The target was the PTS EIIB type-2 domain of the PTS system mannitol-specific EIICBA component from Buchnera aphidicola subsp. Acyrthosiphon pisum.

Target sequence (residues cited without a prefix): KTIIVACDAGMGSSAMGASILRKKIKNANLNHISVLNMAINALPQDADLIITHQNLTNRAKDNAPFSQHISLKNFLNNHFYDNLVKKLVENMVFLY

Starting antibody Fv (heavy chain H: and light chain L:, each numbered sequentially): VH: QVQLVQSGAEVKKPGASVKVSCKASGYTFTDNLIHWVRQAPGQGLEWVGWISPSRPRTFYAQKFRGRVTMTRDTSISTAYMELSRLRSDDTAVYYCARTDPPLPGSPFAYWGRGTLVTVSS VL: QAVLTQPPSVSGAPGQRVTISCTGSSSNIGGGYSVHWYQQLPGTAPKLLIYGNNKRPSGVPDRFSGSKSGTSASLAITGLQAEDEADYYCQSFDSKERAAVFGGGTQLTVL

In silico complex, binder last:
Amino acid sequence: KTIIVACDAGMGSSAMGASILRKKIKNANLNHISVLNMAINALPQDADLIITHQNLTNRAKDNAPFSQHISLKNFLNNHFYDNLVKKLVENMVFLY
Amino acid sequence: QVQLVQSGAEVKKPGASVKVSCKASGYTFTDNLIHWVRQAPGQGLEWVGWISPSRPRTFYAQKFRGRVTMTRDTSISTAYMELSRLRSDDTAVYYCARTDPPLPGSPFAYWGRGTLVTVSS
Amino acid sequence: QAVLTQPPSVSGAPGQRVTISCTGSSSNIGGGYSVHWYQQLPGTAPKLLIYGNNKRPSGVPDRFSGSKSGTSASLAITGLQAEDEADYYCQSFDSKERAAVFGGGTQLTVL
Repeated sequence: KTIIVACDAGMGSSAMGASILRKKIKNANLNHISVLNMAINALPQDADLIITHQNLTNRAKDNAPFSQHISLKNFLNNHFYDNLVKKLVENMVFLY
Repeated sequence: QVQLVQSGAEVKKPGASVKVSCKASGYTFTDNLIHWVRQAPGQGLEWVGWISPSRPRTFYAQKFRGRVTMTRDTSISTAYMELSRLRSDDTAVYYCARTDPPLPGSPFAYWGRGTLVTVSS
Repeated sequence: QAVLTQPPSVSGAPGQRVTISCTGSSSNIGGGYSVHWYQQLPGTAPKLLIYGNNKRPSGVPDRFSGSKSGTSASLAITGLQAEDEADYYCQSFDSKERAAVFGGGTQLTVL
């Protein structure tokens, strides 16, 4: 399973967001989940979950229509990532 | 250039299985999904699913989940779609297709010629 | 049951303009997904005609054009010619099904 934090350039805030999430996933012993950051135009065709800023979600969906998509307002919001990790532990994120 | 060459027509009885092949050439096989789309006689197009050859990974339309299995053999750049417990309404031409550019939301630019599967008792 | 709704048939005389509609919903076309169009001549595989709502691949004449608005898309063919007689399919993606989705197809007859 792969989670991608994406923005226009795939660096900066998306890299910071991916780093935050990666740490929390490791601390939750979810070792089967990989976290990457990348540009929306470079999204892999078979990515599982894509996290983007709400202003970019439609572009991400068009570029990765088979993935699950989560919009967020702030890539650095620890509460968002804590809640996401809680849902991952409960198997409430990946539907397939 | 890019070609998708499919196996020949099949005639099957209800309850049997069929396995259709799609040999890709003209690109790096593991860089792109292979999609499967079917078309019953006189009917429209219906997406079946995709295989990502590199991992591999598959994703099936809900209607086919539990009956379809997609596999691949990277050594001969070939994807396979197997459909089990065949019914008469599975009679269709089965196409493999690839996107271009090789991005997830891109159009199906390359299609195989199709494989007719006829299911009759 | 096609996810995207197209008229079953349209017709026009040579030289005329026809349009083919493609109606979806907020989970597909209305959700920001691109619309692609395919032409299928009898006995052949579909051929990409329009992609990304309104772009033409190399070799497709400029008398074919596409547009998208809201939950719907449209294919227009001007200067209609006999060789345009074919079936036409719209295609998009659906977030609810997490699938590629097609229209039911439109049979174009050139009178």

All structures and outcomes described here were computational predictions, and none was measured in an assay.

The first candidate carried H:Gly105Tyr in CDR-H3. The starting design, which served as the parent, had no reliable placement on the target, so no contacts could be assigned to the glycine. The binder bearing this mutation was predicted to underperform the parent. The bulkier, less flexible tyrosine left the placement unresolved.

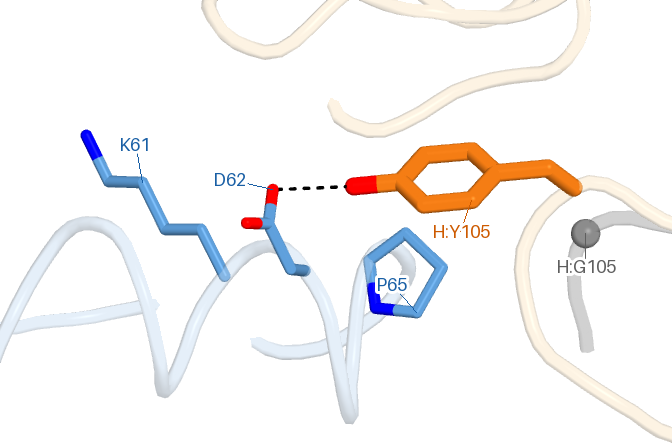
H:Gly105Tyr near target Lys61, Asp62 and Pro65, with the parent overlaid on the new pose (in close-ups, the old side chain is gray, the new one orange and target residues blue). The close-ups each come from a single predicted structure, whose polar contacts are dashed; the discussion ignores those that don't recur across predictions.

H:Leu103Tyr exchanged an aliphatic CDR-H3 residue, also of unknown contacts, for an aromatic one. With the tyrosine in place, the modelled binder fell short of the parent. It again lacked a dependable pose, and no structural reason could be given.

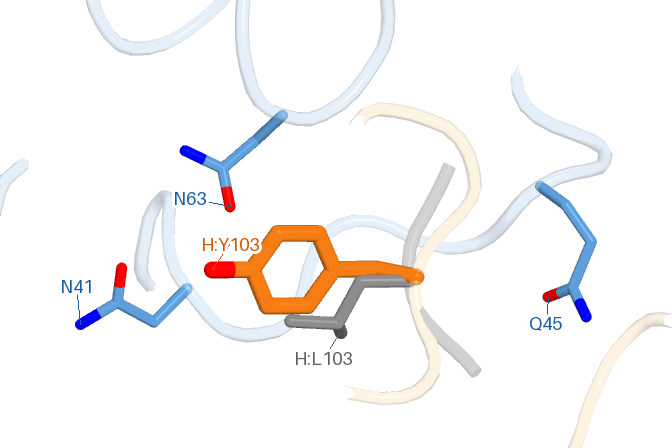
H:Leu103Tyr with target Asn41, Gln45 and Asn63.

The next candidate combined H:Leu33Gln in CDR-H1 with L:Tyr33Trp and L:Ser34Lys in CDR-L1, introducing an amide, a larger ring and a positive charge at sites with no established partners. For this variant, the predicted strength of binding shrank. Its position on the target remained uncertain, and the effects of the mutations could not be separated.

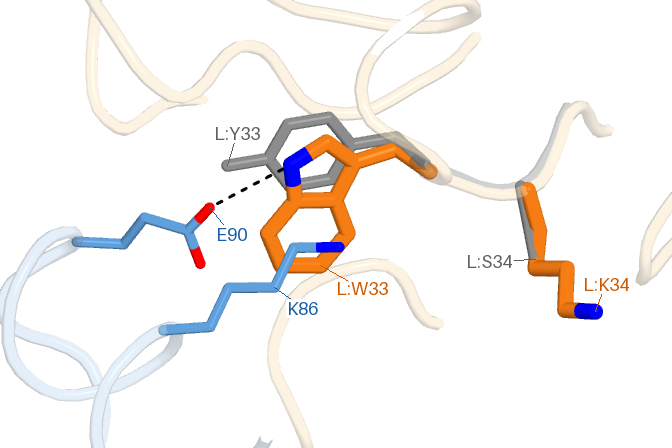
L:Tyr33Trp and L:Ser34Lys with target Lys86 and Glu90, the parent overlaid on the new pose.

H:Trp50Glu replaced a large CDR-H2 aromatic, whose contacts were undefined, with an acidic side chain. Bearing this substitution, the binder was expected to bind the target less strongly. No trustworthy interface emerged to show whether the lost ring or the added charge mattered more.

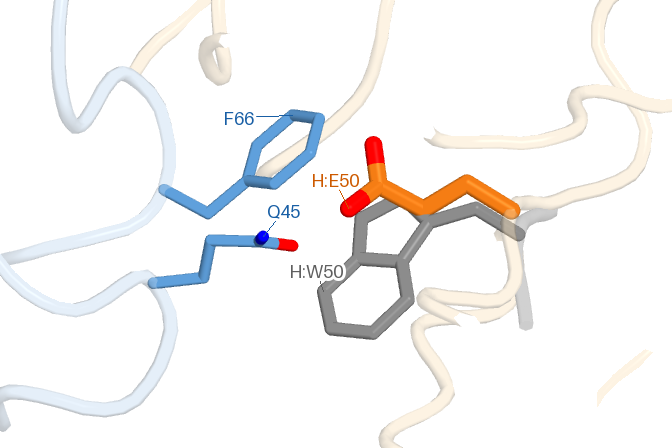
H:Trp50Glu with target Gln45 and Phe66, the parent superposed on the new pose.

H:His35Trp in CDR-H1, H:Phe59Trp in CDR-H2 and L:Gly32Lys in CDR-L1 together enlarged residues that had no assignable contacts. When modelled, the combination appeared to impair binding. The complex stayed poorly defined, and no single mutation could be held responsible.

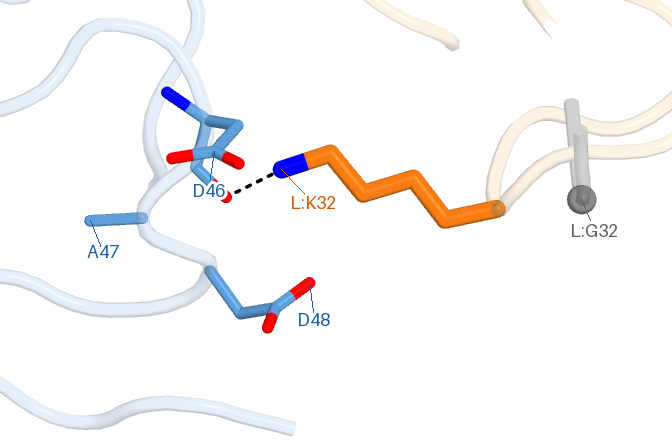
L:Gly32Lys with target Asp46, Ala47 and Asp48, the parent overlaid on the new pose.

H:His35Trp was then made alone, with the histidine's partners still unknown. This variant was predicted to engage the target less strongly than the parent did. The larger ring was therefore unfavorable by itself, although without a settled pose the cause remained open.

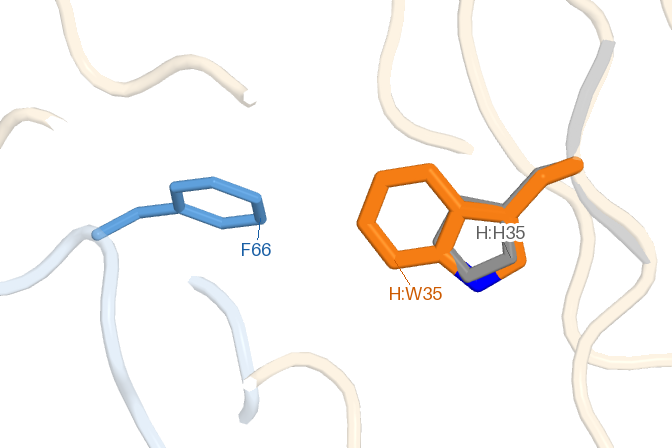
H:His35Trp with target Phe66, the parent superposed on the new pose.

H:Arg57Ile put a branched hydrocarbon in place of a positively charged CDR-H2 residue of undetermined contacts. The binder bearing it underperformed the parent in the prediction. Loss of the charge might have contributed, but the candidate's placement was too uncertain to confirm this.

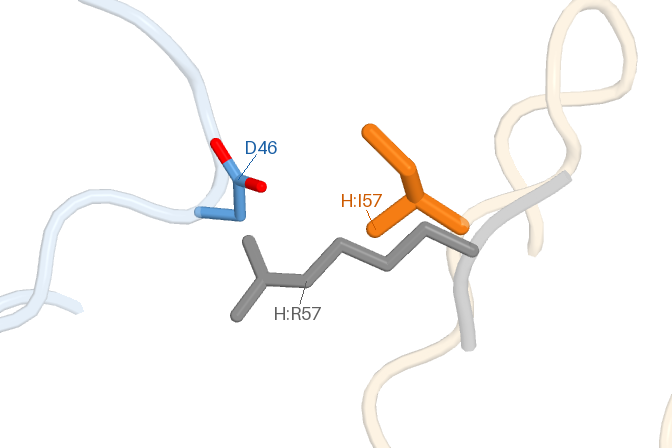
H:Arg57Ile with target Asp46, the parent overlaid on the new pose.

L:Ala99Ile added hydrophobic bulk to CDR-L3, where the alanine had no known target partner. With the isoleucine in place, the modelled binder probably fared worse than the parent. It offered no reliable contacts to interpret, and the starting design remained the parent.

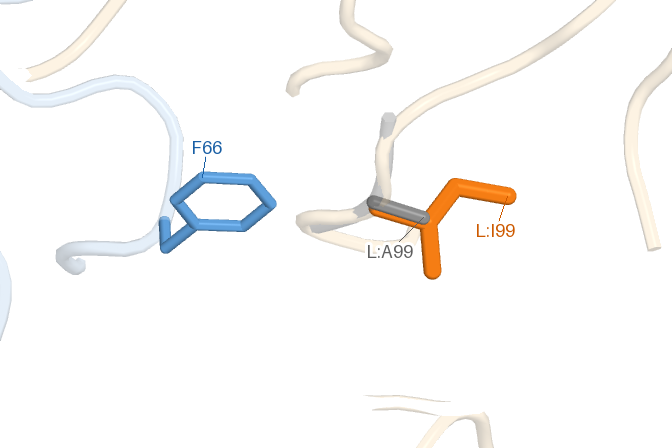
L:Ala99Ile with target Phe66.

H:Ser106Leu replaced a small polar CDR-H3 residue, likewise without a known partner, with a larger hydrophobic one. For this variant, the predicted strength of binding grew greatly. A defined pose appeared, in which H:Leu106 lay against target loop residues Gln45 and Pro65. The leucine plausibly anchored CDR-H3 by covering the proline ring and the aliphatic part of the glutamine, surfaces that a serine is poorly suited to bury. This candidate became the parent.

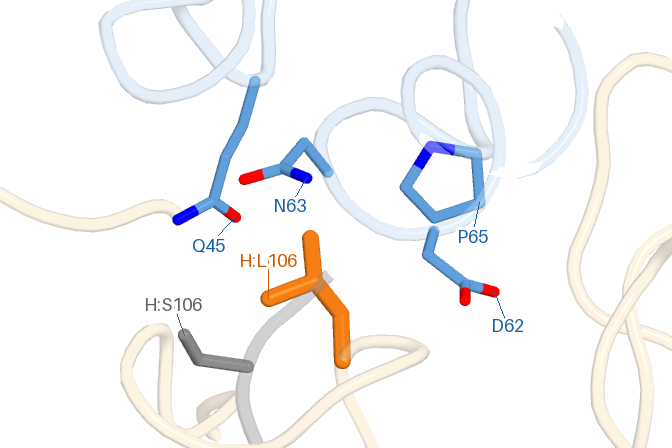
H:Ser106Leu with target Gln45, Asp62, Asn63 and Pro65.

H:Ser52His altered a CDR-H2 serine that rested against target Asp46 and formed a hydrogen bond with it. Bearing this substitution, the binder was predicted to bind with about the same strength. The histidine stayed in contact with Asp46 without the hydrogen bond, while H:Arg57 gained a salt bridge to the same aspartate. The gain may have offset the loss, and the serine was retained.

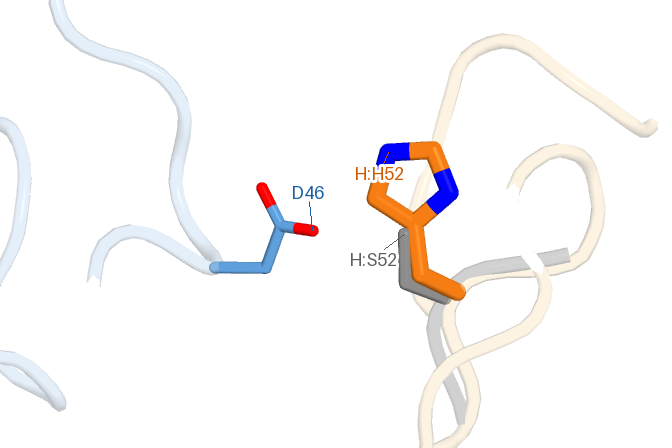
H:Ser52His with target Asp46.

H:Ser52Thr added a methyl group to the same hydrogen-bonding partner of Asp46. In the model, the mutation appeared to impair binding. The threonine only grazed Asp46, and L:Gly31 lost its backbone hydrogen bond to Lys61, although L:Ser34 gained one to Asp62 and L:Arg98 met Tyr96. Branching close to the backbone may have kept the hydroxyl from reaching the aspartate, and no new salt bridge compensated as it seemed to with histidine. The mutation was not kept.

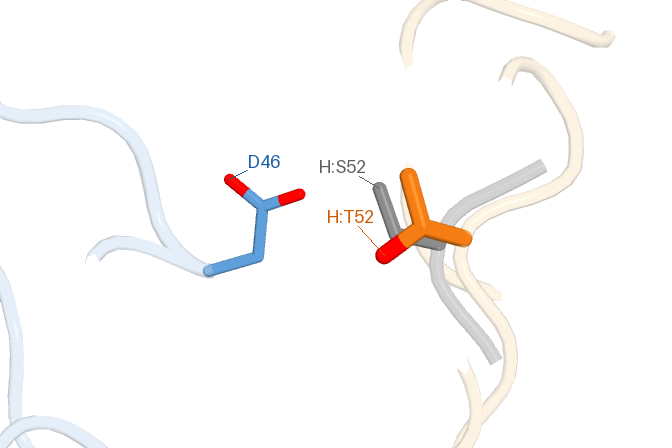
H:Ser52Thr with target Asp46.

H:Ser54Lys and H:Pro56Gly in CDR-H2 were combined with L:Glu97Leu in CDR-L3. None of the original residues touched the target consistently. This variant was predicted to engage the target more strongly than the parent did. The new residues made no lasting contact either, but H:Arg57 gained a salt bridge to Asp46 and H:Phe108 came to lie against Phe66. The benefit thus seemed indirect. A more flexible CDR-H2 might have helped the arginine into position, or the more positive net charge might have suited the acidic surface around Asp46 and Asp48. No mutation could be credited individually, and all three were carried forward.

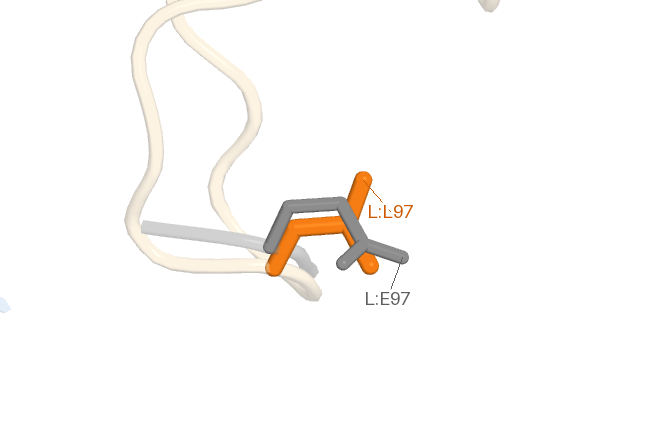
L:Glu97Leu, with no target residue near enough to be drawn.

L:Gly31Asp placed an acidic side chain in CDR-L1, where the glycine backbone was hydrogen bonded to Lys61 on a target helix. The binder bearing this mutation was predicted to outperform the parent slightly. The aspartate preserved the backbone bond and added a salt bridge to the same lysine. Pairing charges at a protein surface costs some of their hydration, which could explain why the gain was small. The mutation was incorporated into the parent.

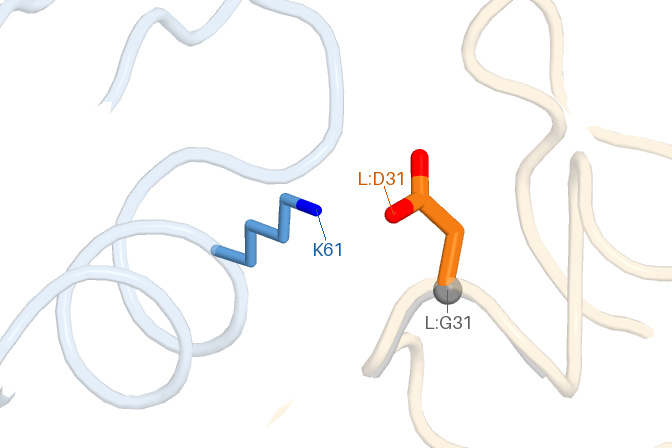
L:Gly31Asp with target Lys61.

L:Ala100Tyr enlarged a CDR-L3 residue that made only glancing contact with target Phe66. With the tyrosine in place, the modelled binder underperformed the parent. The new ring packed against Phe66, but the binder shifted on the target. H:Trp47 reached Phe66, and H:Arg55 gained a hydrogen bond to Thr2 and packing against Asp46. Meanwhile H:Asn32 lost its hydrogen bond to Gln45, H:His35 left Phe66 and H:Phe59 left Tyr96. The space around Phe66 was probably already well filled, so that an extra ring displaced useful contacts. The alanine was retained.

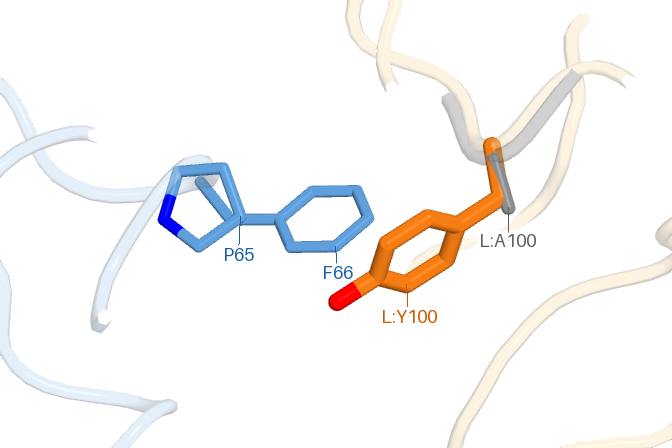
L:Ala100Tyr with target Pro65 and Phe66, the parent overlaid on the new pose.

Another candidate joined H:Ser52Thr to H:Pro102Glu in CDR-H3 and L:Lys96Ser in CDR-L3. In the parent, the serine packed against Asp46 and hydrogen bonded to it, the proline had no stable target contact, and the lysine brushed Leu95. For this variant, the computed strength of binding shrank. H:Thr52 lay against Asp46 without the hydrogen bond, H:Glu102 found no steady partner, and L:Ser96 still only brushed Leu95. H:Asn32 and H:Thr99 lost their hydrogen bonds to Gln45, and H:Thr99 also left Phe66, while H:Trp47 met Phe66 and L:Arg98 met Gln68. Poorer hydrogen bonding to Gln45 and Asp46 was a likely cause, in line with the earlier threonine result, though the other mutations may have contributed. None was kept.

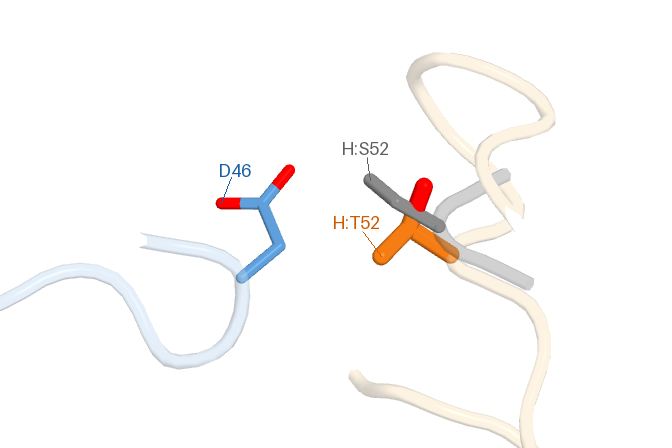
H:Ser52Thr in the combined candidate, with target Asp46.

H:Leu33Thr, L:Ser34His and L:Ala100Trp were introduced together. The leucine had packed against Gln45 and Asp46, the serine had hydrogen bonded to Asp62, and the alanine had lightly touched Phe66. Bearing these substitutions, the binder was expected to bind far less strongly. H:Thr33 touched only Gln45, L:His34 maintained the bond to Asp62, and L:Trp100 pressed against Phe66 in a shifted pose. H:Trp47 reached Phe66, but H:His35 left it and H:Asn32 lost its bond to Gln45. H:Arg55 traded its salt bridge with Asp46 for packing and a hydrogen bond to that residue's backbone. The resemblance to L:Ala100Tyr suggested crowding by the tryptophan, although that mutation was not tested alone. The parent was unchanged.

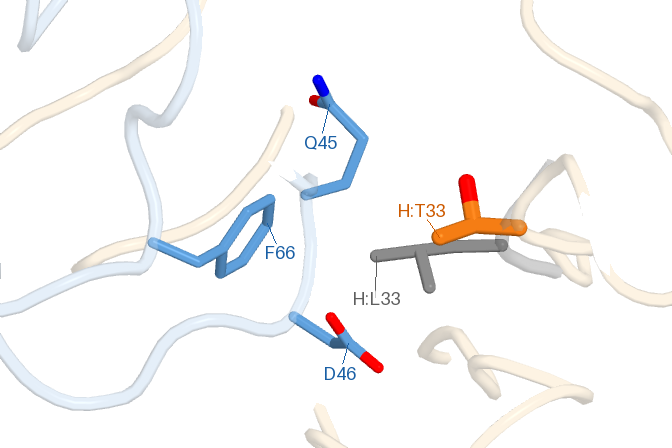
H:Leu33Thr in the combined candidate, with target Gln45, Asp46 and Phe66.

H:Leu33Thr was next made by itself, shortening the side chain that lay across Gln45 and Asp46. When modelled, it appeared to leave binding essentially unaffected. The threonine packed against Gln45 and hydrogen bonded to it through both backbone and side chain. H:Arg57 gained packing against Asp46, and H:Phe59 lost contact with Tyr96. Polar bonding apparently made up for the reduced hydrophobic contact, implying that the preceding large loss depended on one or both light-chain mutations. The leucine was retained.

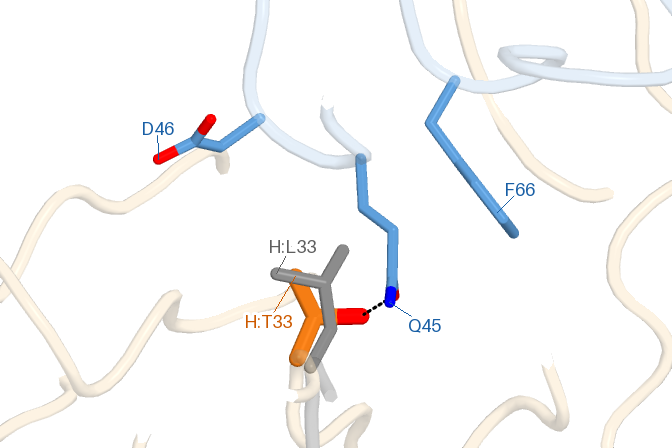
H:Leu33Thr alone, with target Gln45, Asp46 and Phe66.

H:Trp50His reduced the size of the CDR-H2 ring that contacted both Asp46 and Phe66. This variant was predicted to engage the target less strongly than the parent did. The histidine reached only Phe66, while H:Arg57 lost its hydrogen bond to the Asp46 backbone and H:Leu106 lost its contact with Phe66. The broad indole probably bridged these target loops and supported neighboring contacts in a way that the smaller imidazole could not. The tryptophan was retained.

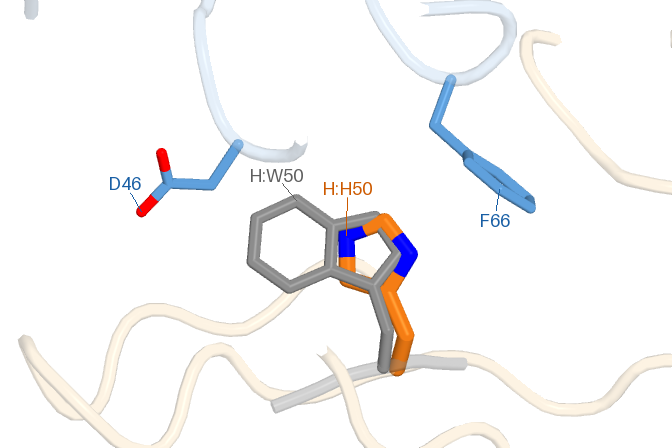
H:Trp50His with target Asp46 and Phe66.

The best design overall carried H:Ser54Lys, H:Pro56Gly, H:Ser106Leu, L:Gly31Asp and L:Glu97Leu. It was predicted to bind far better than the starting design, and its interface was modelled with moderate confidence.

Final sequence: VH: QVQLVQSGAEVKKPGASVKVSCKASGYTFTDNLIHWVRQAPGQGLEWVGWISPKRGRTFYAQKFRGRVTMTRDTSISTAYMELSRLRSDDTAVYYCARTDPPLPGLPFAYWGRGTLVTVSS VL: QAVLTQPPSVSGAPGQRVTISCTGSSSNIGDGYSVHWYQQLPGTAPKLLIYGNNKRPSGVPDRFSGSKSGTSASLAITGLQAEDEADYYCQSFDSKLRAAVFGGGTQLTVL

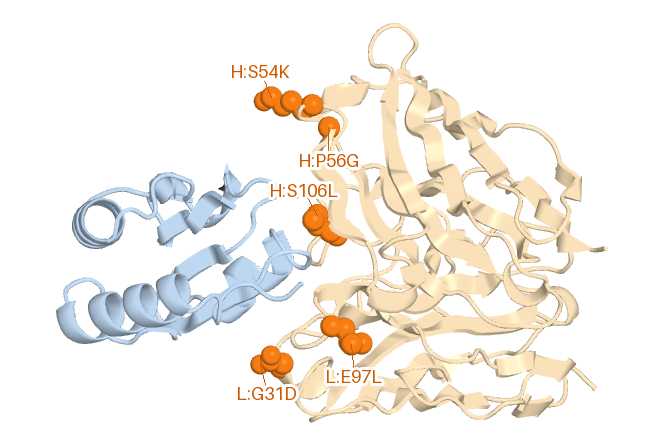
The whole final complex, with the target pale blue, the binder pale orange and the side chains that differ from the start shown as orange spheres.

Taken together, the predictions favored a binder that enclosed target Pro65 and Phe66 in hydrophobic and aromatic side chains. The decisive change was leucine at H:106, which in the final design contacted Gln45, Pro65 and Phe66. A broad aromatic at H:50 spanned Asp46 and Phe66, while H:His35, H:Thr99, H:Phe108 and L:Phe93 also surrounded Phe66 and L:Tyr33 covered Lys61 and Pro65. H:Phe59 and framework residue H:Arg65 rested against Tyr96.

Around this core, the models favored complementary polar groups. H:Asn32 and H:Thr99 hydrogen bonded to Gln45, the small hydroxyl side chain of H:Ser52 to Asp46, and L:Ser34 and the H:Gly105 backbone to Asp62. Arginines at H:55, H:57 and L:98 met the acidic patch of Asp46 and Asp48, and an aspartate at L:31 added a little by pairing with Lys61. Position H:33 accepted leucine or threonine, and H:52 tolerated histidine. The predictions argued against threonine at H:52, a smaller or acidic residue at H:50, and large aromatics at L:100, where closer contact with Phe66 came with a shifted pose and the loss of existing interactions.